Client: The target is dynein light chain roadblock, from Eumetazoa: MAEVEDTLKRIQAQHGVIGTIVVNGEGIPIRTTLDNSTSVQYAGLLHQLTMKARSAVRDIDPQNELTFLRIRSKKHEIMVAPDKEYLLIAIQNPSE

The starting design is an 87-residue minibinder: MLEKLKHTLRMLRRWLREVEAELAAEEDAEEIEELKLVVRITRLAIRIQKRSIRVYERRAPKLGPAGRRSLQWMVEDIGIAALAVTA

Co-folded model of the target and the binder:
Amino acid sequence: MAEVEDTLKRIQAQHGVIGTIVVNGEGIPIRTTLDNSTSVQYAGLLHQLTMKARSAVRDIDPQNELTFLRIRSKKHEIMVAPDKEYLLIAIQNPSE
Amino acid sequence: MLEKLKHTLRMLRRWLREVEAELAAEEDAEEIEELKLVVRITRLAIRIQKRSIRVYERRAPKLGPAGRRSLQWMVEDIGIAALAVTA
Repeated sequence: MAEVEDTLKRIQAQHGVIGTIVVNGEGIPIRTTLDNSTSVQYAGLLHQLTMKARSAVRDIDPQNELTFLRIRSKKHEIMVAPDKEYLLIAIQNPSE
Repeated sequence: MLEKLKHTLRMLRRWLREVEAELAAEEDAEEIEELKLVVRITRLAIRIQKRSIRVYERRAPKLGPAGRRSLQWMVEDIGIAALAVTA
């Protein structure tokens, strides 16, 4: 799969993607491009935060659901895409 | 722009087929379990990408230029992340 892999690396570099993590329903990283300790820390914290965000969205409107969560800080932007019990997490440099 | 999202989905679907073919041919138990994980992750990525396309289609017409750019940036980055975890 050299074609897909080359395309991925070029696109990642263009968008400043630092890492990606897939997290299961227990908050455990099951796939990651980052080192284990960073992945465990991000997964646990973002899993807890996302559960709270889901609850808030449902409490405000029970017919609604969280689709994406975006966290922008001084150094990073974190995108979380929940799907059932899984989370897809992307960490990137902020850009405009 | 919608075309970039659709292109990413096509790449994910192509990758899924290739991983499934490799899984079917693999005999080493440890490699089989790793390939099964990759299949699960790729199917997850496809579901997320399909949702991103749907979100963009529904919301982009209702947004002004700045809102549309923000939504586009978000769904593009999710698509890139989806591709990155499958490789």

Where do they meet?

Consultant: Binder helices 2 and 3 cover the target's strands, including V22, A81 and L88, with the target's charged R31, R70 and D83 nearby. Helix 3 also reaches the target helix bearing L8 to H15, and helix 1 touches the target's N-terminus. All structures and binding changes here are computed predictions, not observations.

Client: Each round edits the best design so far, the parent. What does R47H do?

Consultant: It is predicted to bind more weakly. R47, on binder helix 2, forms a salt bridge with target D83, and the variant has no reliable pose. Histidine is shorter and mostly neutral, so it probably cannot keep that pairing.

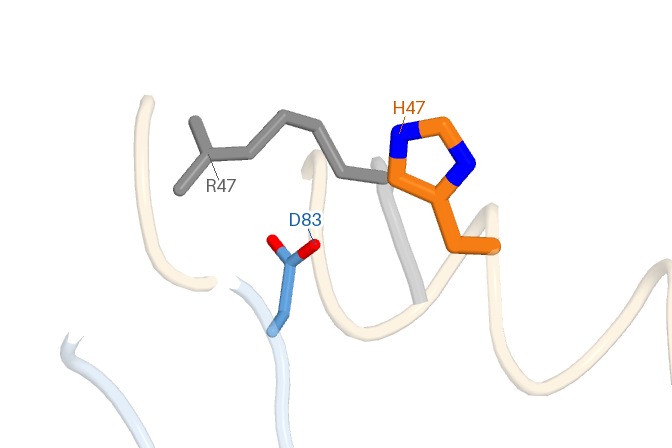
R47H beside target D83, with the old side chain gray, the new one orange and target residues blue. Throughout, dashed lines are the polar contacts of just the one model drawn; the discussion ignores those that don't recur across predictions.

Client: And W15R, on helix 1?

Consultant: That ranks better and becomes the parent. W15 lies against target M1, whereas R15 has no lasting partner. Binder I80 gains target V17, while binder E18, D77 and I78 lose interactions with target M1, H15 and A81, respectively. These contacts don't readily explain the gain.

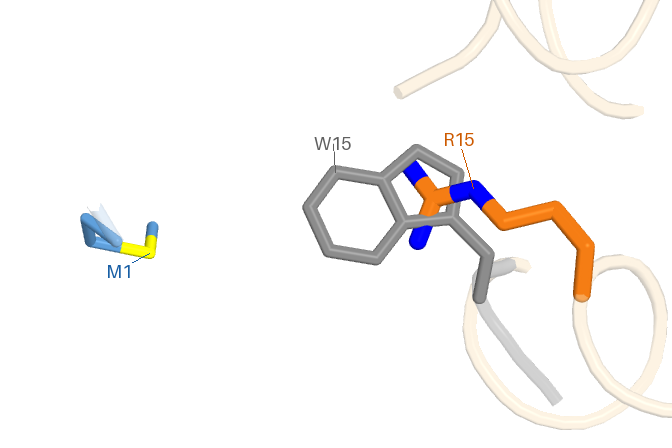
W15R near target M1.

Client: What about V85D, on helix 3?

Consultant: A large predicted loss. V85 nestles among target T20, V22, R31, T32 and T33, with a backbone hydrogen bond to R31. The variant cannot be placed with confidence; burying a carboxylate there would likely be costly.

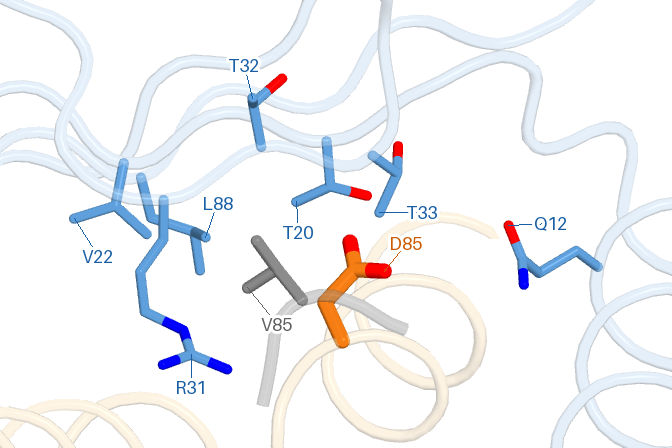
V85D laid onto the earlier pose, with target T20, V22 and R31.

Client: How does L37V fare?

Consultant: It ranks far worse. L37, on helix 2, rests against target I30, R31 and Y86. No dependable pose emerges with valine, which may be too short to reach them and is less suited to a helix.

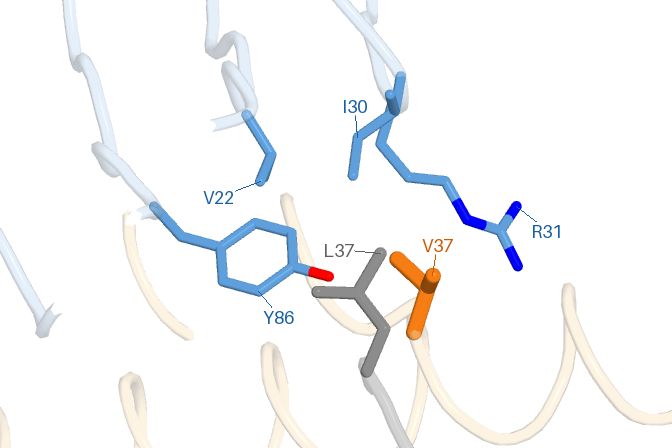
L37V with target I30, R31 and Y86.

Client: What happens with A81P in the binder?

Consultant: Predicted affinity decreases sharply. This alanine fits against target V17, T20 and A90, and its backbone hydrogen-bonds to T20. The variant's placement is uncertain, but proline lacks the amide hydrogen a helix relies on and probably distorts helix 3.

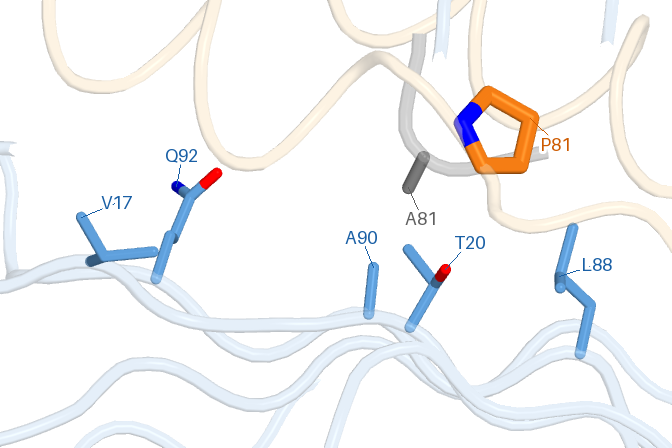
A81P with target V17, T20 and A90.

Client: And next door, I80R?

Consultant: It is computed to be strongly unfavorable. I80 offers a nonpolar surface to target I11, Q12, H15 and V17. Arginine yields no trustworthy pose, plausibly because a long, charged side chain substitutes poorly for that compact packing.

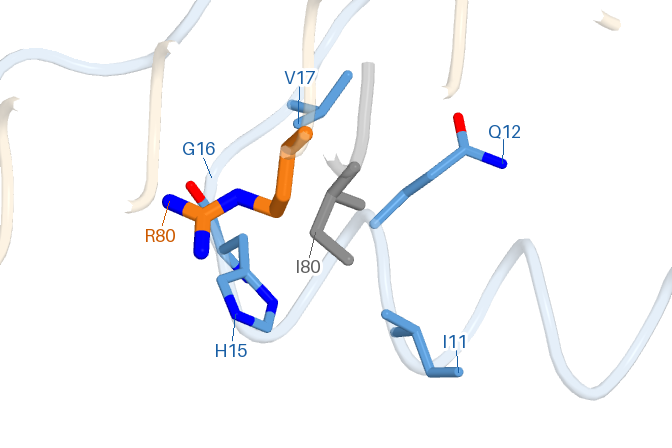
I80R laid onto the earlier pose, with target I11, Q12, H15 and V17.

Client: Back at binder position 85, what does V85I give?

Consultant: It is predicted to bind much more weakly, and its pose is unresolved. Isoleucine stays nonpolar but adds a carbon where valine meets target T20 and V22. Taken with V85D, this suggests the spot is selective for shape as well as polarity.

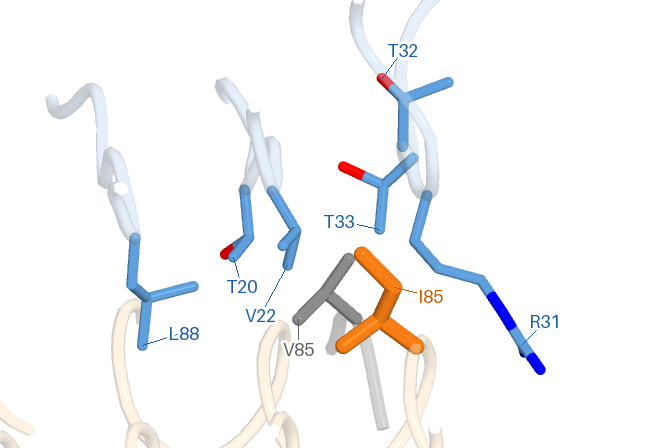
V85I with target T20, V22 and R31.

Client: What about E34Q, on helix 2?

Consultant: That brings a large predicted loss. E34 makes a salt bridge with target R31. There is no firm pose for glutamine, but since it is similar in size, the missing charge is the likely cause.

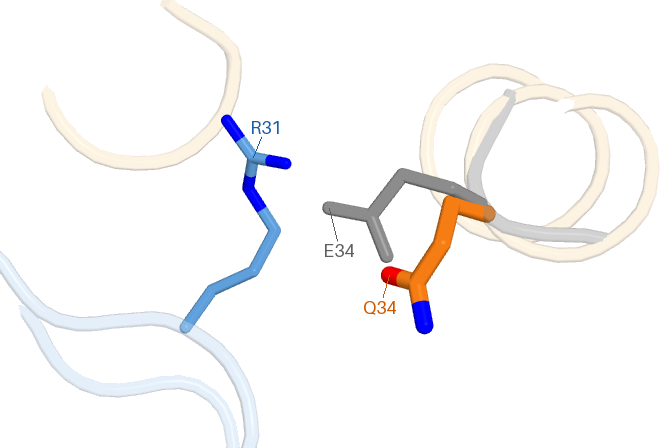
E34Q laid onto the earlier pose, beside target R31.

Client: And E34K?

Consultant: It also ranks far worse, again without a settled pose. Lysine would put a positive charge by target R31 in place of the salt bridge. Both rounds point to a need for negative charge here.

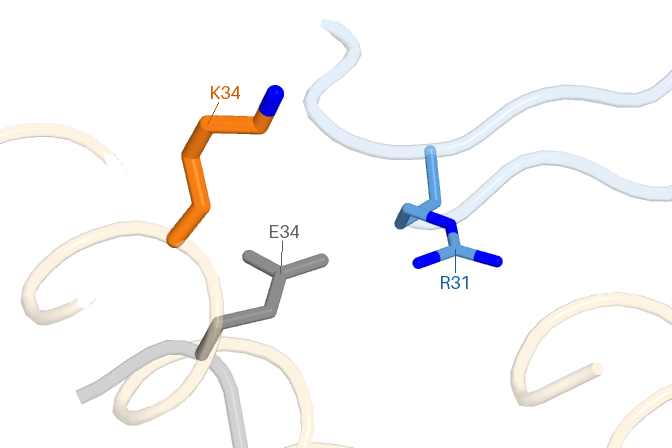
E34K beside target R31.

Client: How does I78E come out?

Consultant: Predicted affinity decreases greatly. In the parent, I78 on helix 3 contacts target M79 and L88. The variant's contacts are uncertain, but glutamate would presumably shed water against these nonpolar residues with little in return.

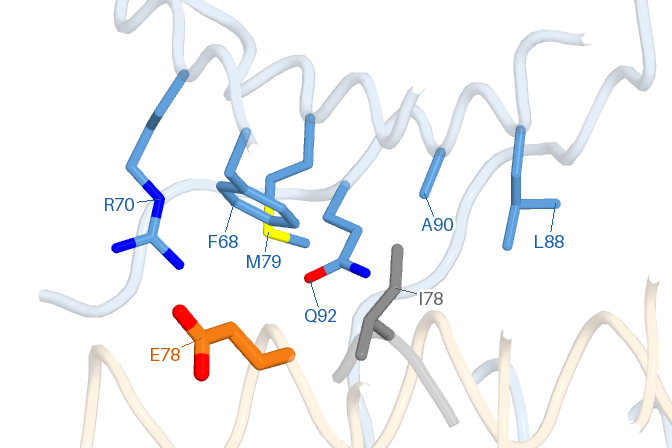
I78E laid onto the earlier pose, with target F68, M79 and L88.

Client: What does A82S do?

Consultant: It is computed to be highly unfavorable. A82, on helix 3, only grazes target T20 and L88, and serine gives no credible pose. Such light contact doesn't explain so large a loss, though a partly buried hydroxyl or a less stable helix might.

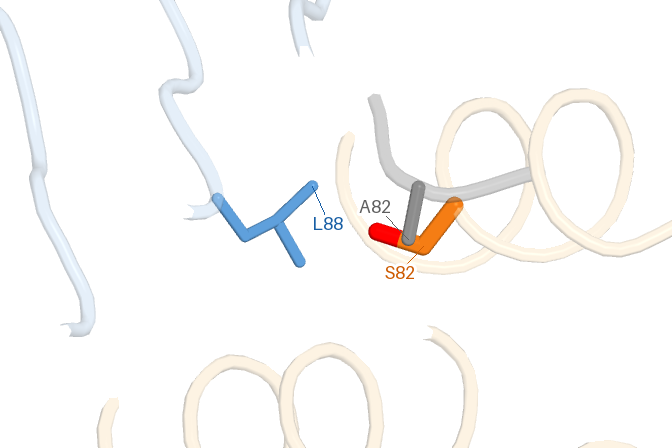
A82S near target L88.

Client: And L37F?

Consultant: It is predicted to bind far more weakly, with no reliable placement. The ring may crowd the space leucine occupies by target I30, R31 and Y86. Since the smaller valine also loses, leucine's size and shape seem to matter.

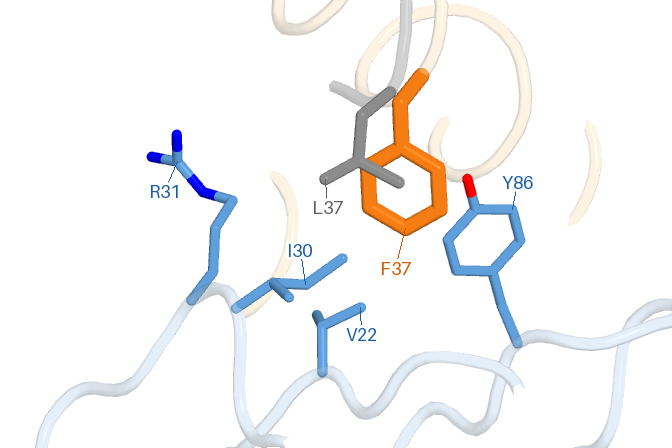
L37F laid onto the earlier pose, with target I30, R31 and Y86.

Client: Further along helix 2, what about L44F?

Consultant: A predicted gain, so it joins W15R in the parent. L44 touches target D83 and L88; F44 keeps those and adds V22, Y86 and L87, apparently filling the space more fully. Binder R47 and R51 gain packing with target K84 and T67, respectively, and binder D77 regains its hydrogen bond to target H15, while binder I41 loses target V22.

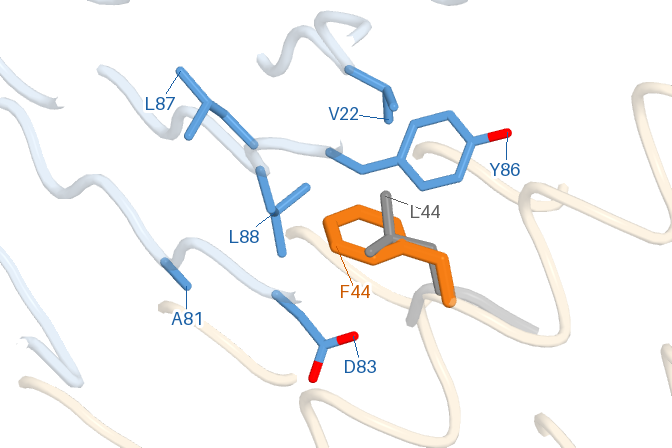
L44F, with the old binder laid onto the new pose, among target V22, D83, Y86, L87 and L88.

Client: How does D77V, on helix 3, fare?

Consultant: Predicted affinity increases, and the edit carries forward. D77 hydrogen-bonds to target H15 and Q92 and lies against M79. V77 gives up those bonds but still packs against target M79 and Q92, and binder W73 now hydrogen-bonds to Q92. A nonpolar side chain probably suits the neighboring methionine better than a partly buried charge.

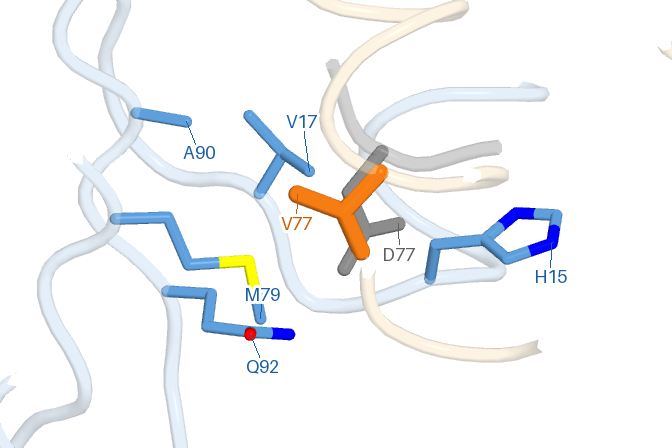
D77V with target H15, M79 and Q92.

Client: What happens with F44H?

Consultant: It ranks far worse, so F44 stays. Histidine gives no convincing pose to compare with phenylalanine's packing around target V22, Y86 and L88. As leucine is also accommodated here, hydrophobicity seems to matter more than simply having a ring.

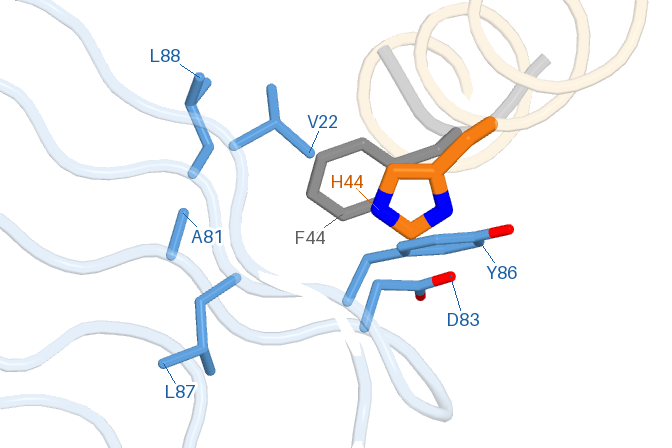
F44H laid onto the earlier pose, with target V22, Y86 and L88.

Client: And G67E?

Consultant: Predicted binding is essentially unchanged, and the parent stands. Neither glycine nor glutamate makes a persistent target contact at this helix 3 position, which may be why it tolerates the charge.

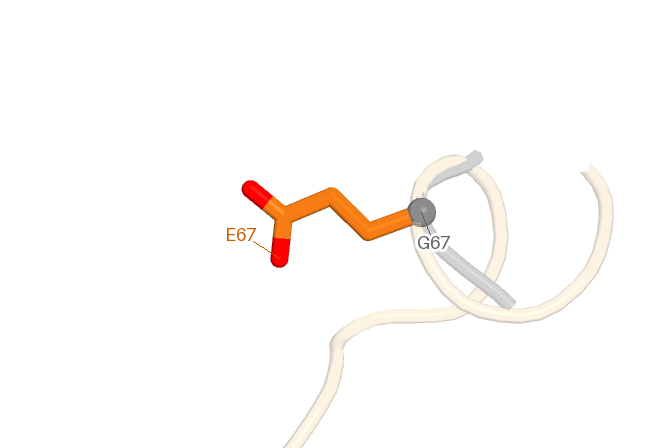
G67E, with no target residue close enough to draw.

Client: What does E76Q give?

Consultant: It ranks about level with the parent and isn't kept. Both side chains merely brush target H15 from helix 3, so this charge appears to contribute little.

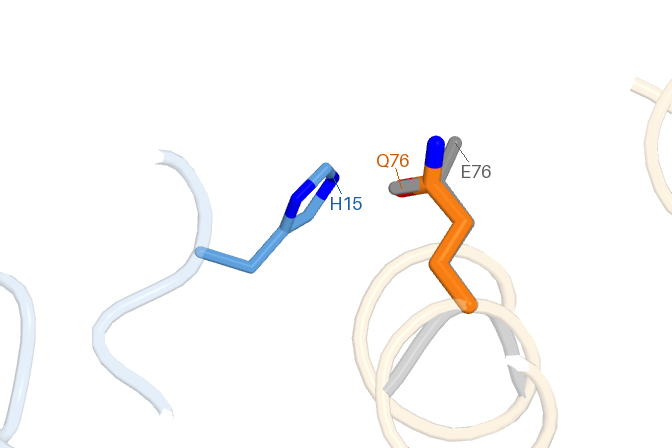
E76Q near target H15.

Client: How about R47K?

Consultant: It is computed to be roughly neutral, so R47 remains. Lysine keeps the salt bridge to target D83 but loses arginine's packing against D83 and K84, along with its close approach to K84's like charge. Binder I48 also loses touch with D83. Set beside R47H, this suggests the salt bridge is what counts.

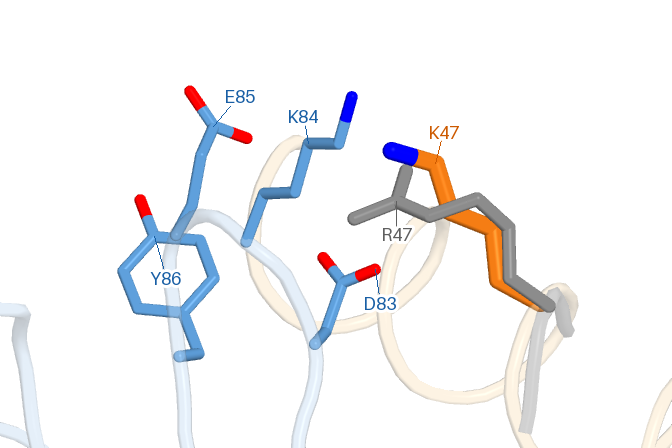
R47K with target D83 and K84.

Client: And W73N, on helix 3?

Consultant: It is predicted to bind more tightly and becomes the parent. W73 leans on target H15, Q92 and S95 and hydrogen-bonds to Q92. N73 keeps only the hydrogen bond, while binder R51 gains contact with target F68. The smaller residue may let the helices settle better, though the contacts alone don't establish why.

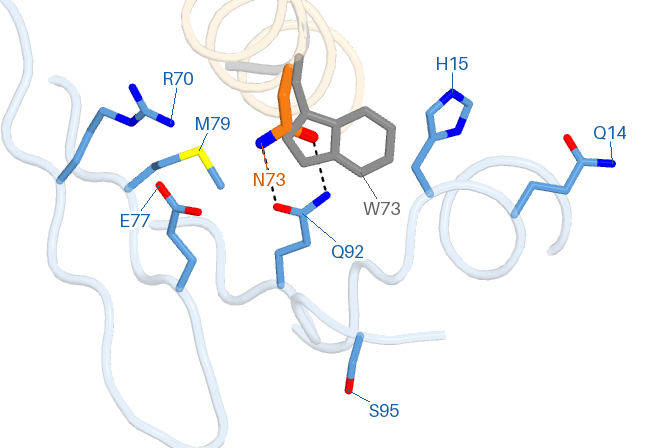
W73N with target H15, Q92 and S95.

Client: Which design is best overall?

Consultant: The one carrying W15R, L44F, D77V and W73N, which ranks far better than the start and has a confidently predicted interface: MLEKLKHTLRMLRRRLREVEAELAAEEDAEEIEELKLVVRITRFAIRIQKRSIRVYERRAPKLGPAGRRSLQNMVEVIGIAALAVTA

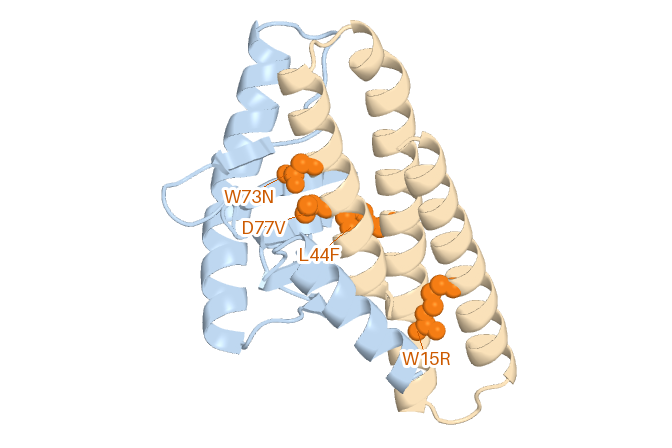
The final complex, with the target pale blue, the binder pale orange and side chains that differ from the start as orange spheres.

Client: So what does this target want from a binder?

Consultant: The predictions favor a closely fitted nonpolar core. On binder helix 2, that means leucine at 37 and phenylalanine at 44. On helix 3, it means valine at 77 and 85, isoleucine at 78 and 80, and alanine at 81 and 82.

Around that core, they favor an acid at binder position 34 for target R31, arginine or lysine at 47 for target D83, and a small hydrogen-bonding residue at 73 for target Q92. Binder R51 also pairs with target D83 and bonds to the target's backbone, though no round tests it. Binder position 15 ranks better with arginine than tryptophan, while 67 and 76 tolerate the edits tried.

They disfavor charged or polar groups in the core, proline within helix 3, and removing the charge at 34 or 47. Even conservative size changes at binder positions 37 and 85 bring large predicted losses, so a hydrophobic side chain also has to fit.